# Shaping a Minibinder to an Arginine-Rich Site on a Phage Protein

An arginine stands at one side of the binding site on this phage protein, next to a lysine and close to a loop of mostly small residues. Further arginines line a helix on the other side of the site. The starting design, a helical minibinder of 84 residues, reached across all of these features. Every structure and binding effect described here was inferred by computation, and none was observed in an experiment.

Target sequence: MTDTAITHGELCIIAERFLRNNGFKVAFHDRFIAAVSTGEQPDALAFRNLASCLIEAKVSRSDFLADRKKRFRVNPELGMGDWRFFICEPGLISIEELPEGWGLLHVKNGRVYKVWGWPGNAVWSSRKPFKANKQAECDYMYSALRRLQIRGYLPEVYAGIPKILKEAV

Starting binder sequence: SDYEARVFSQMTNEQLINIILAIQRRALEEAGYGYTEKEIQDNLDEMRGRREKSSKEELIFILLSQGSGMAEQIKQKYIDAFLQ

A model of the two together, with the target as the first chain:
């Protein structure tokens, strides 16, 4: 039995990896920081064809309760993410206290469990619980692309499709 | 730009964070959502907490990605004050 509680930063990394491994191939955690005009600072935000997903990591009850008071939670159309989940250790958040439309993920022993709201057979584009603020998402993605541009990597978008070559063996 | 990056590299992390927060405050004020001063200050406090853990390189990348006319005016004001 481990006595070490999972940190907020560990949850953010796990959330980003979980999204990336579950179809959201363009995924970011909290080490990437973009300024968006709504003030939202996602713990994880990820994109797939036709859908986005936001995950908020919670390690304390007080942080969870304070989150519900933020303007982009009270006015959910200001928020990012067509799909929105909390991620936490078991016992911190119950299904009954989730805000409308939000799902729940648990982390136990480094593994993510889909507790509530995950759509099963990947109906991500057709049954979105939220109408995400697409301007904020564009600004968020622009900031990521701008960082690549400053580092000299944006021209890779012009490289030909790599031959997914079974390199001559 | 190369010029902005060179000037920013001479600043302290605290100076860079202050520019980032000034841009964020103006963005929240101009967004038209009617944010109260408390909501603005709570947002800026959270952003400061996250950015105080950032390297100087990361802070400079954030500033270089800010290209709106408003952001450029604010950056220039702080650059001018720094070079006085």
């Amino acid at each position: 039995m481990t006595d070490t509680a999972i940190t907020h930063g560990e949850l953010c990394i796990i959330a980003e990896r979980f999204l990336r491994n579950n179809g959201f191939k363009v995924a970011f955690h909290d080490r990437f920081i973009a300024a968006v005009s709504t003030g939202e600072q996602p713990d994880a935000l990820a994109f797939r064809n036709l859908a986005s997903c936001l995950i908020e990591a919670k390690v304390s009850r007080s942080d969870f309760l304070a989150d519900r008071k933020k303007r982009f939670r009270v006015n959910p159309e200001l928020g990012m993410g067509d799909w929105r989940f909390f991620i936490c250790e078991p016992g911190l958040i119950s299904i009954e206290e989730l805000p409308e439309g939000w799902g729940l993920l648990h982390v136990k022993n480094g593994r993510v469990y889909k507790v509530w709201g995950w759509p099963g057979n990947a109906v991500w584009s057709s049954r979105k619980p939220f109408k995400a603020n697409k301007q904020a998402e564009c600004d968020y993605m622009y900031s990521a692309l701008r960082r690549l541009q400053i580092r000299g990597y944006l021209p890779e978008v012009y490289a030909g499709i790599p031959k997914i070559l079974k390199e001559a063996v | 730009s190369d010029y902005e990056a060179r000037v920013f590299s001479q600043m302290t992390n605290e100076q860079l964070i202050n520019i980032i927060l000034a841009i964020q405050r103006r963005a929240l004020e101009e967004a038209g959502y009617g944010y109260t001063e408390k909501e603005i200050q709570d947002n800026l406090d959270e952003m400061r907490g996250r950015r105080e853990k950032s390297s100087k390189e990361e802070l400079i990348f954030i500033l270089l990605s800010q290209g709106s006319g408003m952001a450029e005016q604010i950056k220039q004001k702080y650059i001018d004050a720094f070079l006085q």

That first arginine, the target's Arg71, met the binder's Tyr33, Tyr35 and Glu39. Helices 2 and 3 of the binder lay against the target loop running from Ile33 to Pro42, while helix 4 faced the target helix bearing Arg146, Arg147, Ile150 and Arg151. Each candidate was made from the best design so far, called the template, and was compared with it.

## Polar contacts of binder helices 3 and 4

The first candidate combined S65D and G67D, and its predicted binding was stronger. In helix 4 of the binder, Ser65 had simply rested against the target's Arg146. Asp65 kept that contact and added a hydrogen bond to Ser143 and a salt bridge with Arg147, while the binder's Glu58 lost its own bridge to that arginine. In the loop beyond, Gly67 had made no steady contact, whereas Asp67 formed a hydrogen bond to the target's Tyr142 and a salt bridge with Arg146. Carboxylates plausibly suited this positively charged surface, although neither replacement could be credited alone. The candidate became the template.

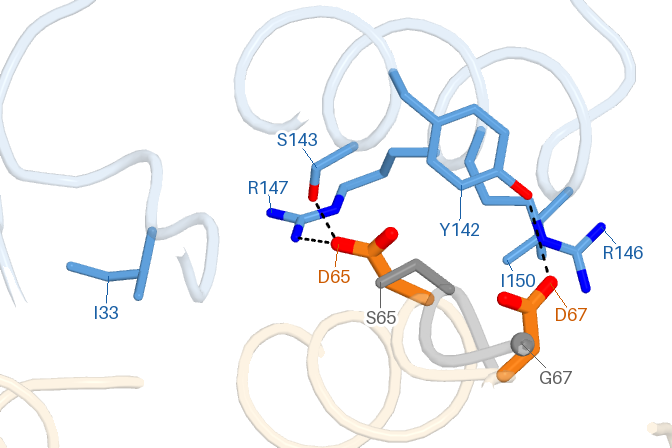
S65D and G67D near the target's Tyr142, Ser143, Arg146 and Arg147, with old side chains in gray, new ones in orange and target residues in blue. These views use one predicted model apiece and draw its polar contacts as dashes; only those that persist from model to model count as bonds in the text.

The replacement E39K, in helix 3, was computed to be unfavorable. The binder's Glu39 had formed a salt bridge with the target's Arg71, but Lys39 found no steady partner and the binder adopted a different pose. Reversing the charge probably turned an attraction into a repulsion. Glu39 was kept.

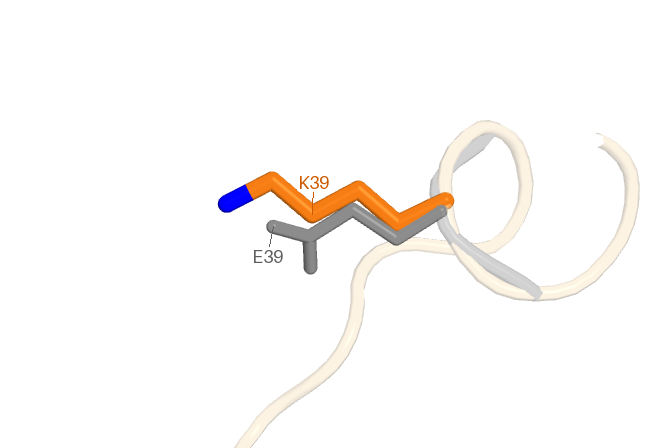
E39K, with the old binder laid onto the new pose and no target residue near enough to be drawn.

With N43F and D65N together, predicted binding was much weaker. The binder's Asn43 had lain against the target's Gly39 and hydrogen-bonded to its backbone, and Asp65 had engaged Ser143, Arg146 and Arg147. No reliable pose emerged for the candidate, so its contacts could not be read. A phenyl ring may have been too large for the space at Gly39, and an amide could not supply the charge for a salt bridge, but the two effects were inseparable. Neither replacement was kept.

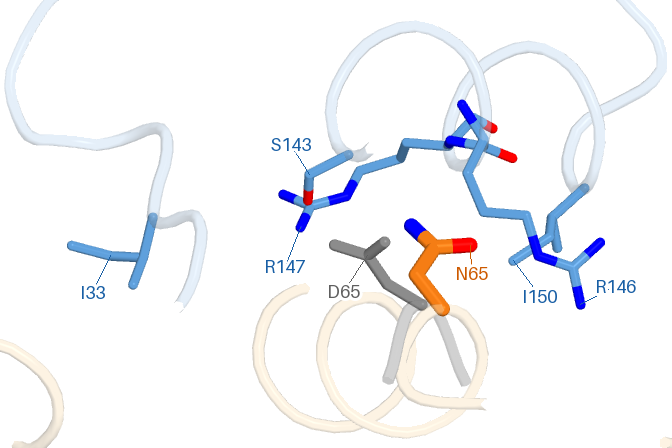
D65N near the target's Ser143, Arg146 and Arg147, with the candidate laid onto the earlier design's pose.

## The binder's loops and the end of helix 4

Y35W left predicted binding essentially unchanged. In the loop between binder helices 2 and 3, Tyr35 had packed against the target's Thr38 and Arg71 and made a hydrogen bond to the Thr38 backbone. Trp35 preserved the packing without that bond. The binder's Ala31 also lost contact with the target's Ser37, as did its Tyr33 with Thr38. Either aromatic ring seemed able to cover this surface, and the template retained tyrosine.

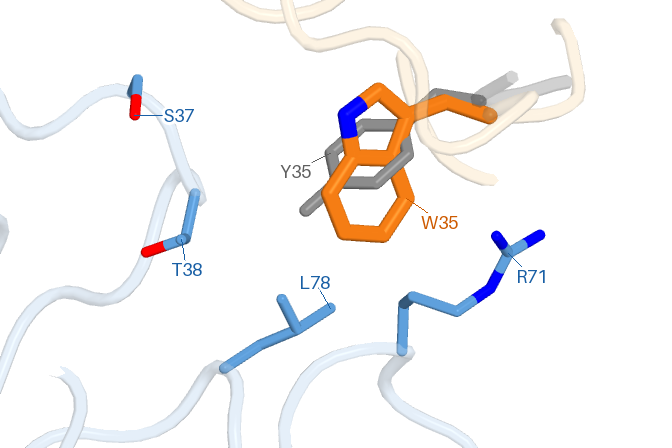
Y35W beside the target's Ser37, Thr38, Arg71 and Leu78.

In the same loop, G34E was expected to reduce affinity. Like the glycine before it, the binder's Glu34 only grazed the target's Arg71, so the added charge gained no salt bridge. Meanwhile the binder's Ala31 lost its packing against the target's Ser37, and both Tyr33 and Tyr35 lost theirs against Thr38. Glycine permits backbone angles that other residues resist, and it may have allowed the loop to seat its tyrosines. It stayed in place.

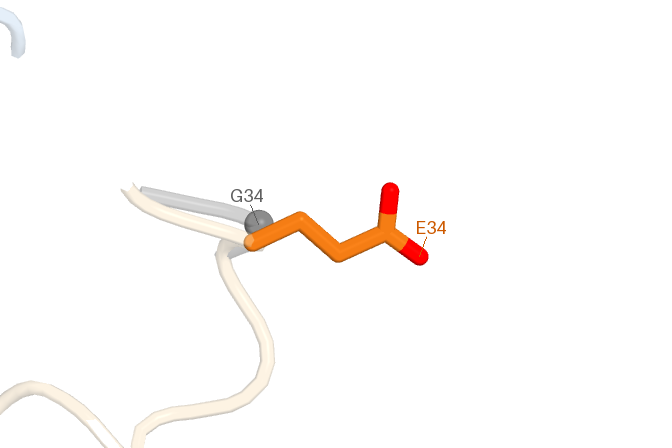
G34E, with no target residue close enough to appear.

Pairing Y33R with Q66R gave weaker predicted binding. The binder's Arg33 preserved the tyrosine's backbone hydrogen bond to the target's Arg71 and its contact with Leu78, but no longer packed against Thr38. After helix 4, Arg66 settled against the target's Ala35, which Gln66 had only brushed. Losing the ring or adding positive charge near an arginine-rich site could each have contributed, and both replacements were discarded.

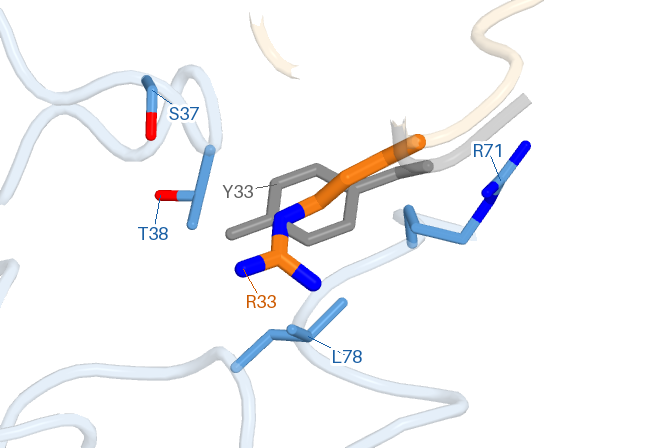
Y33R among the target's Ser37, Thr38, Arg71 and Leu78.

L64Y was computed to be about neutral. At the end of binder helix 4, tyrosine packed against the target's Ile150 as leucine had, while the binder's Asp67 lost its salt bridge with Arg146. The larger side chain found no new partner, suggesting that either nonpolar surface was adequate here. Leu64 remained.

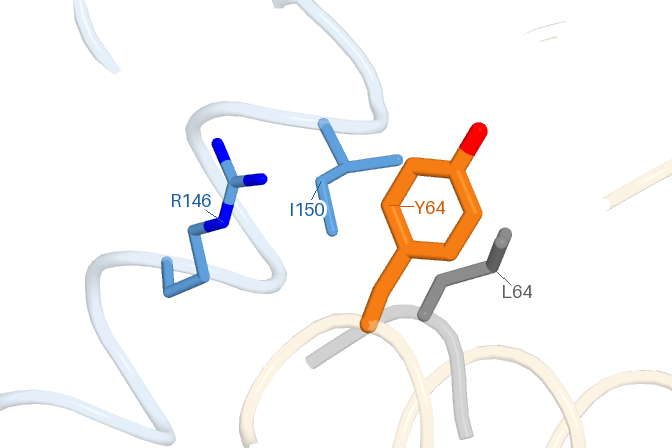
L64Y next to the target's Arg146 and Ile150.

## Binder helix 3 along the target's Gly39, Lys70 and Arg71

Predicted binding was weaker with E39R. In place of the glutamate's salt bridge, the binder's Arg39 made a hydrogen bond to the backbone of the target's Ser37 and brought a like charge close to Arg71. The pose shifted, and the binder's Leu28 and Tyr33 picked up contacts with the target's Ala35. Tyr33, however, lost its hold on Thr38 and Arg71, and the binder's Ala31 left Ser37. As with lysine, a positive charge appeared ill suited to this position, and the template was unchanged.

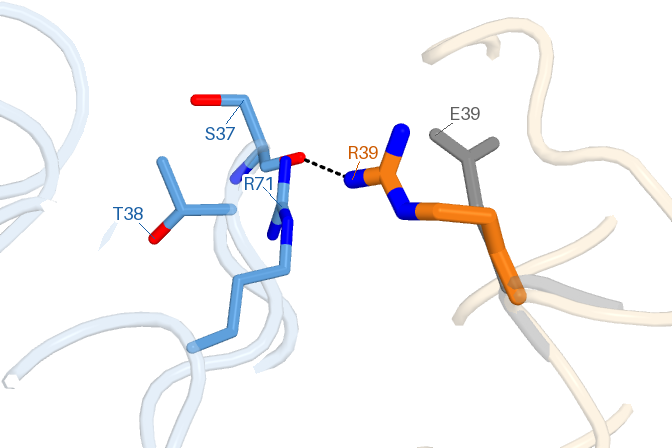
E39R near the target's Ser37, Thr38 and Arg71, with the old binder laid onto the new pose.

The combination of E39I and E46F was computed to be strongly unfavorable. The binder's Glu39 and Glu46 had formed salt bridges with the target's Arg71 and Lys70, respectively, and without them no dependable pose was found. Nonpolar side chains presumably made poor partners for these neighboring positive charges, though the share of each replacement was unknown. Both glutamates were kept.

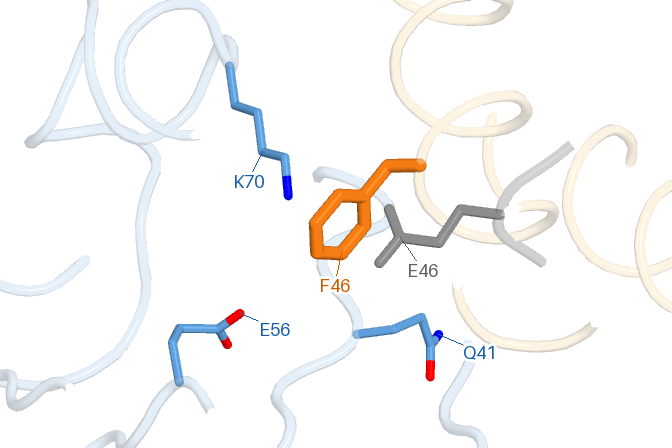
E46F near the target's Gln41, Glu56 and Lys70.

N43E was expected to reduce affinity sharply. The binder's Asn43 had fitted against the target's Gly39 and hydrogen-bonded to its backbone, but the glutamate candidate could not be placed with confidence. A longer, charged side chain may have been hard to accommodate so close to the target's main chain, where it would have had to shed water. The replacement was dropped.

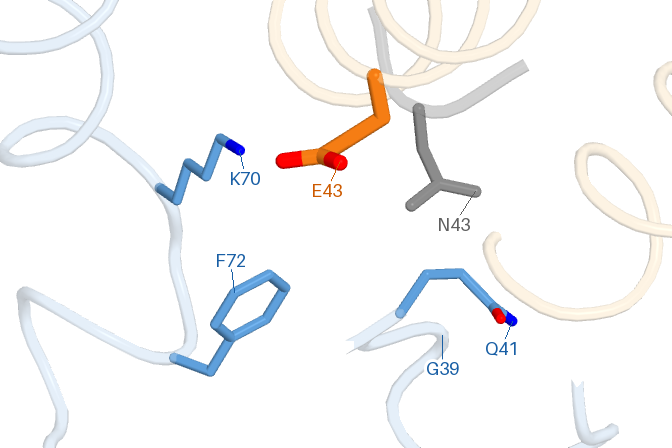
N43E with the target's Gly39, Gln41, Lys70 and Phe72.

At the same position, N43V gave stronger predicted binding. The binder's Val43 gave up the hydrogen bond but still packed against the target's Gly39. Nearby, the binder's Gln24 regained a hydrogen bond to the backbone of the target's Val36, Leu28 reached Thr38, and Tyr33 formed a hydrogen bond to Ser37, although Ala31 lost contact with that serine. Taken with the phenylalanine and glutamate candidates, this suggested that a compact, uncharged side chain mattered more than the hydrogen bond. Val43 entered the template.

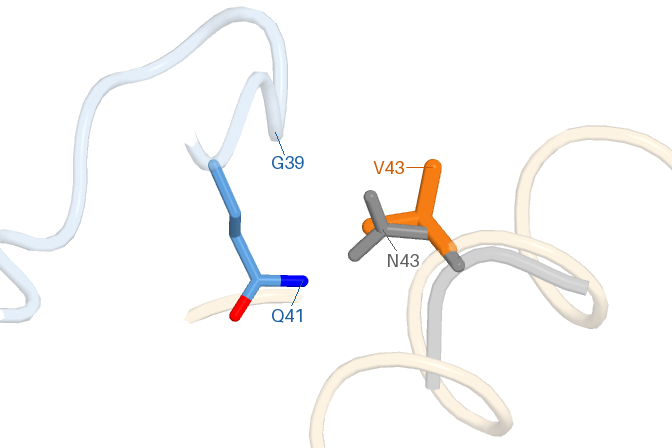
N43V against the target's Gly39 and Gln41.

E46D made no appreciable difference to predicted binding. The binder's shorter Asp46 exchanged the salt bridge with the target's Lys70 for a hydrogen bond to Gln41, and the binder's Arg50 came close to the like charge of Lys70. That bridge therefore seemed dispensable, at least when an acidic side chain remained and found another partner. The template kept Glu46.

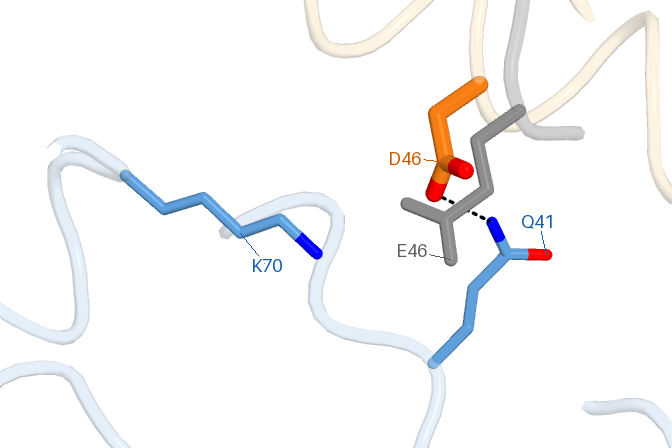
E46D with the target's Gln41 and Lys70.

The replacement E39Q was expected to reduce affinity. The binder's Gln39 packed against the target's Arg71 just as glutamate had, but could form no salt bridge. Because the two side chains are nearly the same size, this comparison pointed most directly to the negative charge as the useful feature, in agreement with every other candidate altered at this position. Glu39 was retained.

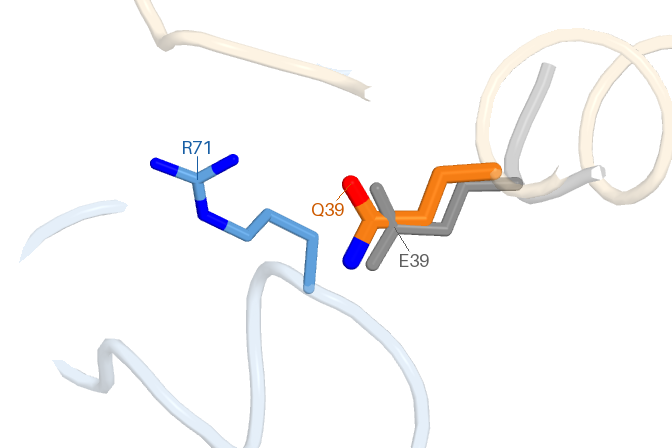
E39Q beside the target's Arg71.

## Packing against the target's Ile150 and its Ile33 to Gly39 loop

A candidate carrying F61Y and D67Q had weaker predicted binding. In binder helix 4, Phe61 had packed against the target's Arg147, Ile150 and Arg151, and Tyr61 lost the Arg151 contact. Gln67 kept the hydrogen bond to the target's Tyr142 but not the salt bridge with Arg146. The binder's Arg50 gained a hydrogen bond to the backbone of the target's Pro42, which apparently did not compensate. Either replacement could have been responsible, and neither was adopted.

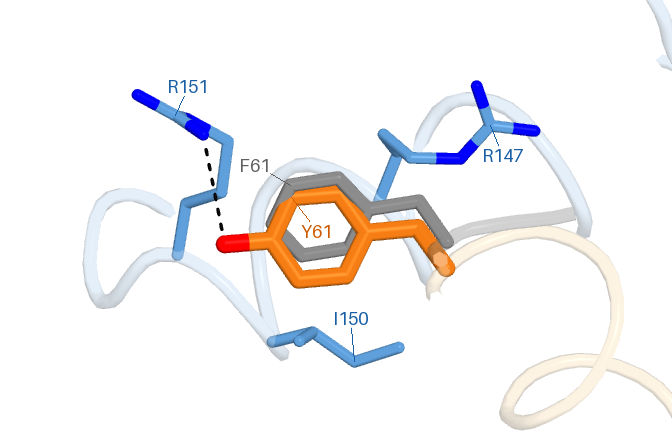
F61Y against the target's Arg147, Ile150 and Arg151.

In helix 2, A27K and L28I together were computed to be favorable. The binder's Ala27 had hardly reached the target's Ser37, whereas Lys27 lay along Ala35 and Val36. Ile28 touched the loop only lightly, where Leu28 had packed against Thr38. The binder's Gln24 and Met47 also gained packing against the target's Ala35, and Arg50 formed a hydrogen bond to the Pro42 backbone. The long hydrocarbon stem of lysine may have helped cover the loop's small nonpolar residues, but its effect was not isolated. Both replacements were carried forward.

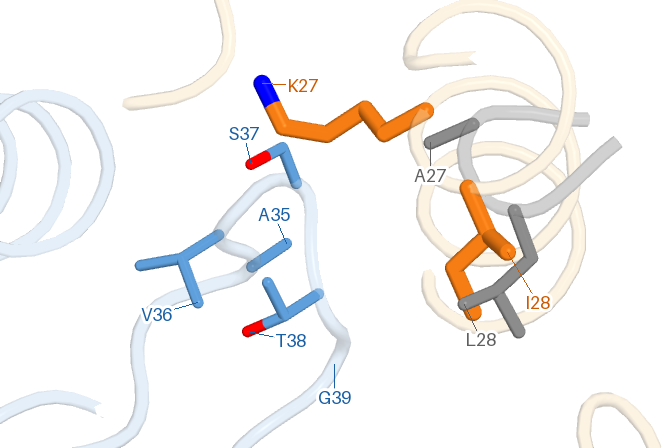
A27K and L28I along the target's Ala35, Val36, Ser37, Thr38 and Gly39.

F61Y combined with Q66Y was expected to reduce affinity. This time the binder's Tyr61 kept all the packing of phenylalanine and added a hydrogen bond to the target's Arg151. Tyr66 packed against the target's Ala35, which Gln66 had only skimmed. However, the binder's Gln24 and Met47 lost contact with Ala35, and its Arg50 lost contact with the target's Ile33. The ring at position 66 may have displaced these neighbors, although a cost from Tyr61 could not be excluded. The template stood.

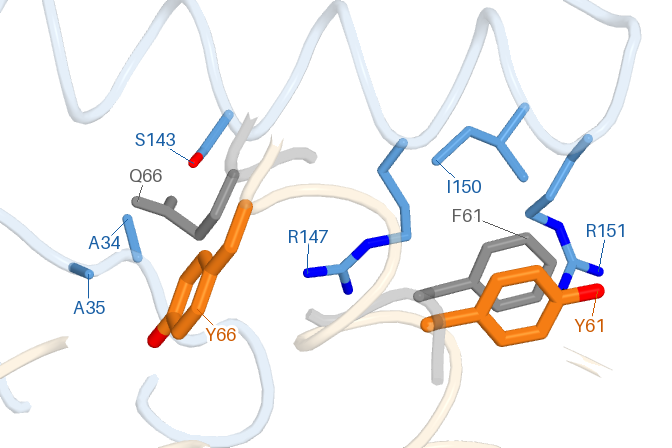
F61Y and Q66Y near the target's Ala34, Ala35, Ser143, Arg147, Ile150 and Arg151.

With R51L in helix 3, predicted binding was stronger. The binder's Arg51 and its replacement both packed against the target's Ile33, and the only gain elsewhere was packing between the binder's Asp65 and the target's Arg147. The contacts alone explained little. Leucine may have offered isoleucine a nonpolar partner without the cost of partly burying a charge. This candidate became the template.

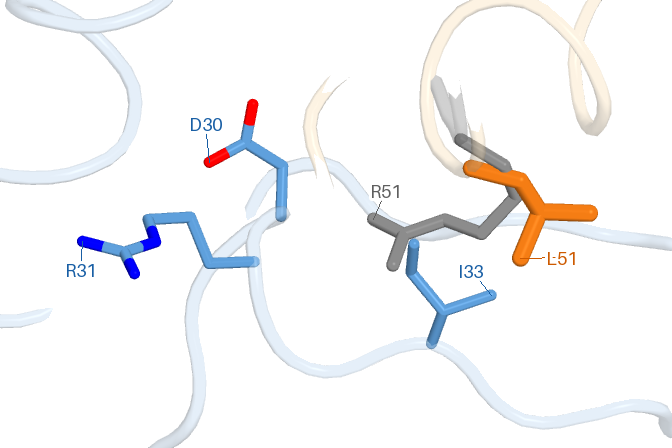
R51L near the target's Asp30, Arg31 and Ile33.

## The assembled interface

The R51L candidate was the best design overall, carrying A27K, L28I, N43V, R51L, S65D and G67D. Its predicted binding was much stronger than that of the starting design, and its interface was modelled with confidence.

Final binder sequence: SDYEARVFSQMTNEQLINIILAIQRRKIEEAGYGYTEKEIQDVLDEMRGRLEKSSKEELIFILLDQDSGMAEQIKQKYIDAFLQ

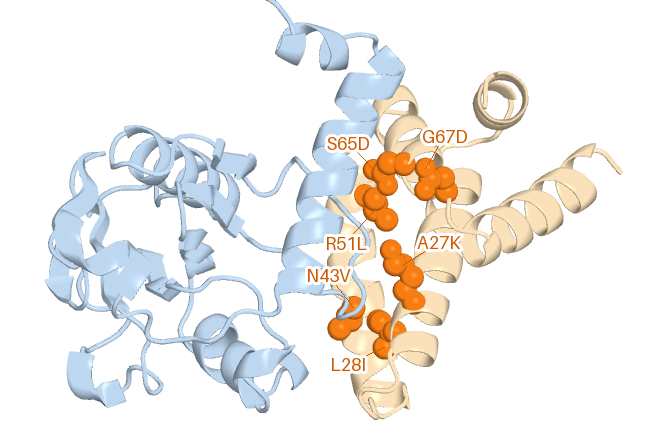
The whole final complex, with the target in pale blue, the binder in pale orange and side chains that differ from the start as orange spheres.

## What the target asks of a binder

The predictions favored acidic side chains facing the target's arginines. The clearest case was the binder's Glu39 opposite Arg71, with support from the Asp65 and Asp67 pair opposite Arg147 and Arg146. Either glutamate or aspartate served at binder position 46. The binder's Glu57 paired with the target's Arg151, and its Arg50 with the target's Asp43, though neither was varied.

Along the target's loop, the predictions favored close, largely nonpolar packing. This meant a compact valine at binder position 43 against Gly39, leucine at 51 against Ile33, and the Lys27 and Ile28 pair over Ala35 to Thr38. Aromatic rings at binder positions 33 and 35, with glycine between them, covered the target's Thr38 and Arg71. Phenylalanine at 61 and leucine or tyrosine at 64 covered the target's Ile150.

The predictions argued against removing or reversing the charge at binder position 39 and against glutamate at 34 or 43. Less certainly, since they were tested only in pairs, they disfavored phenylalanine at 43 or 46, arginine at 33, tyrosine at 61, bulky residues at 66 and neutral amides at 65 or 67.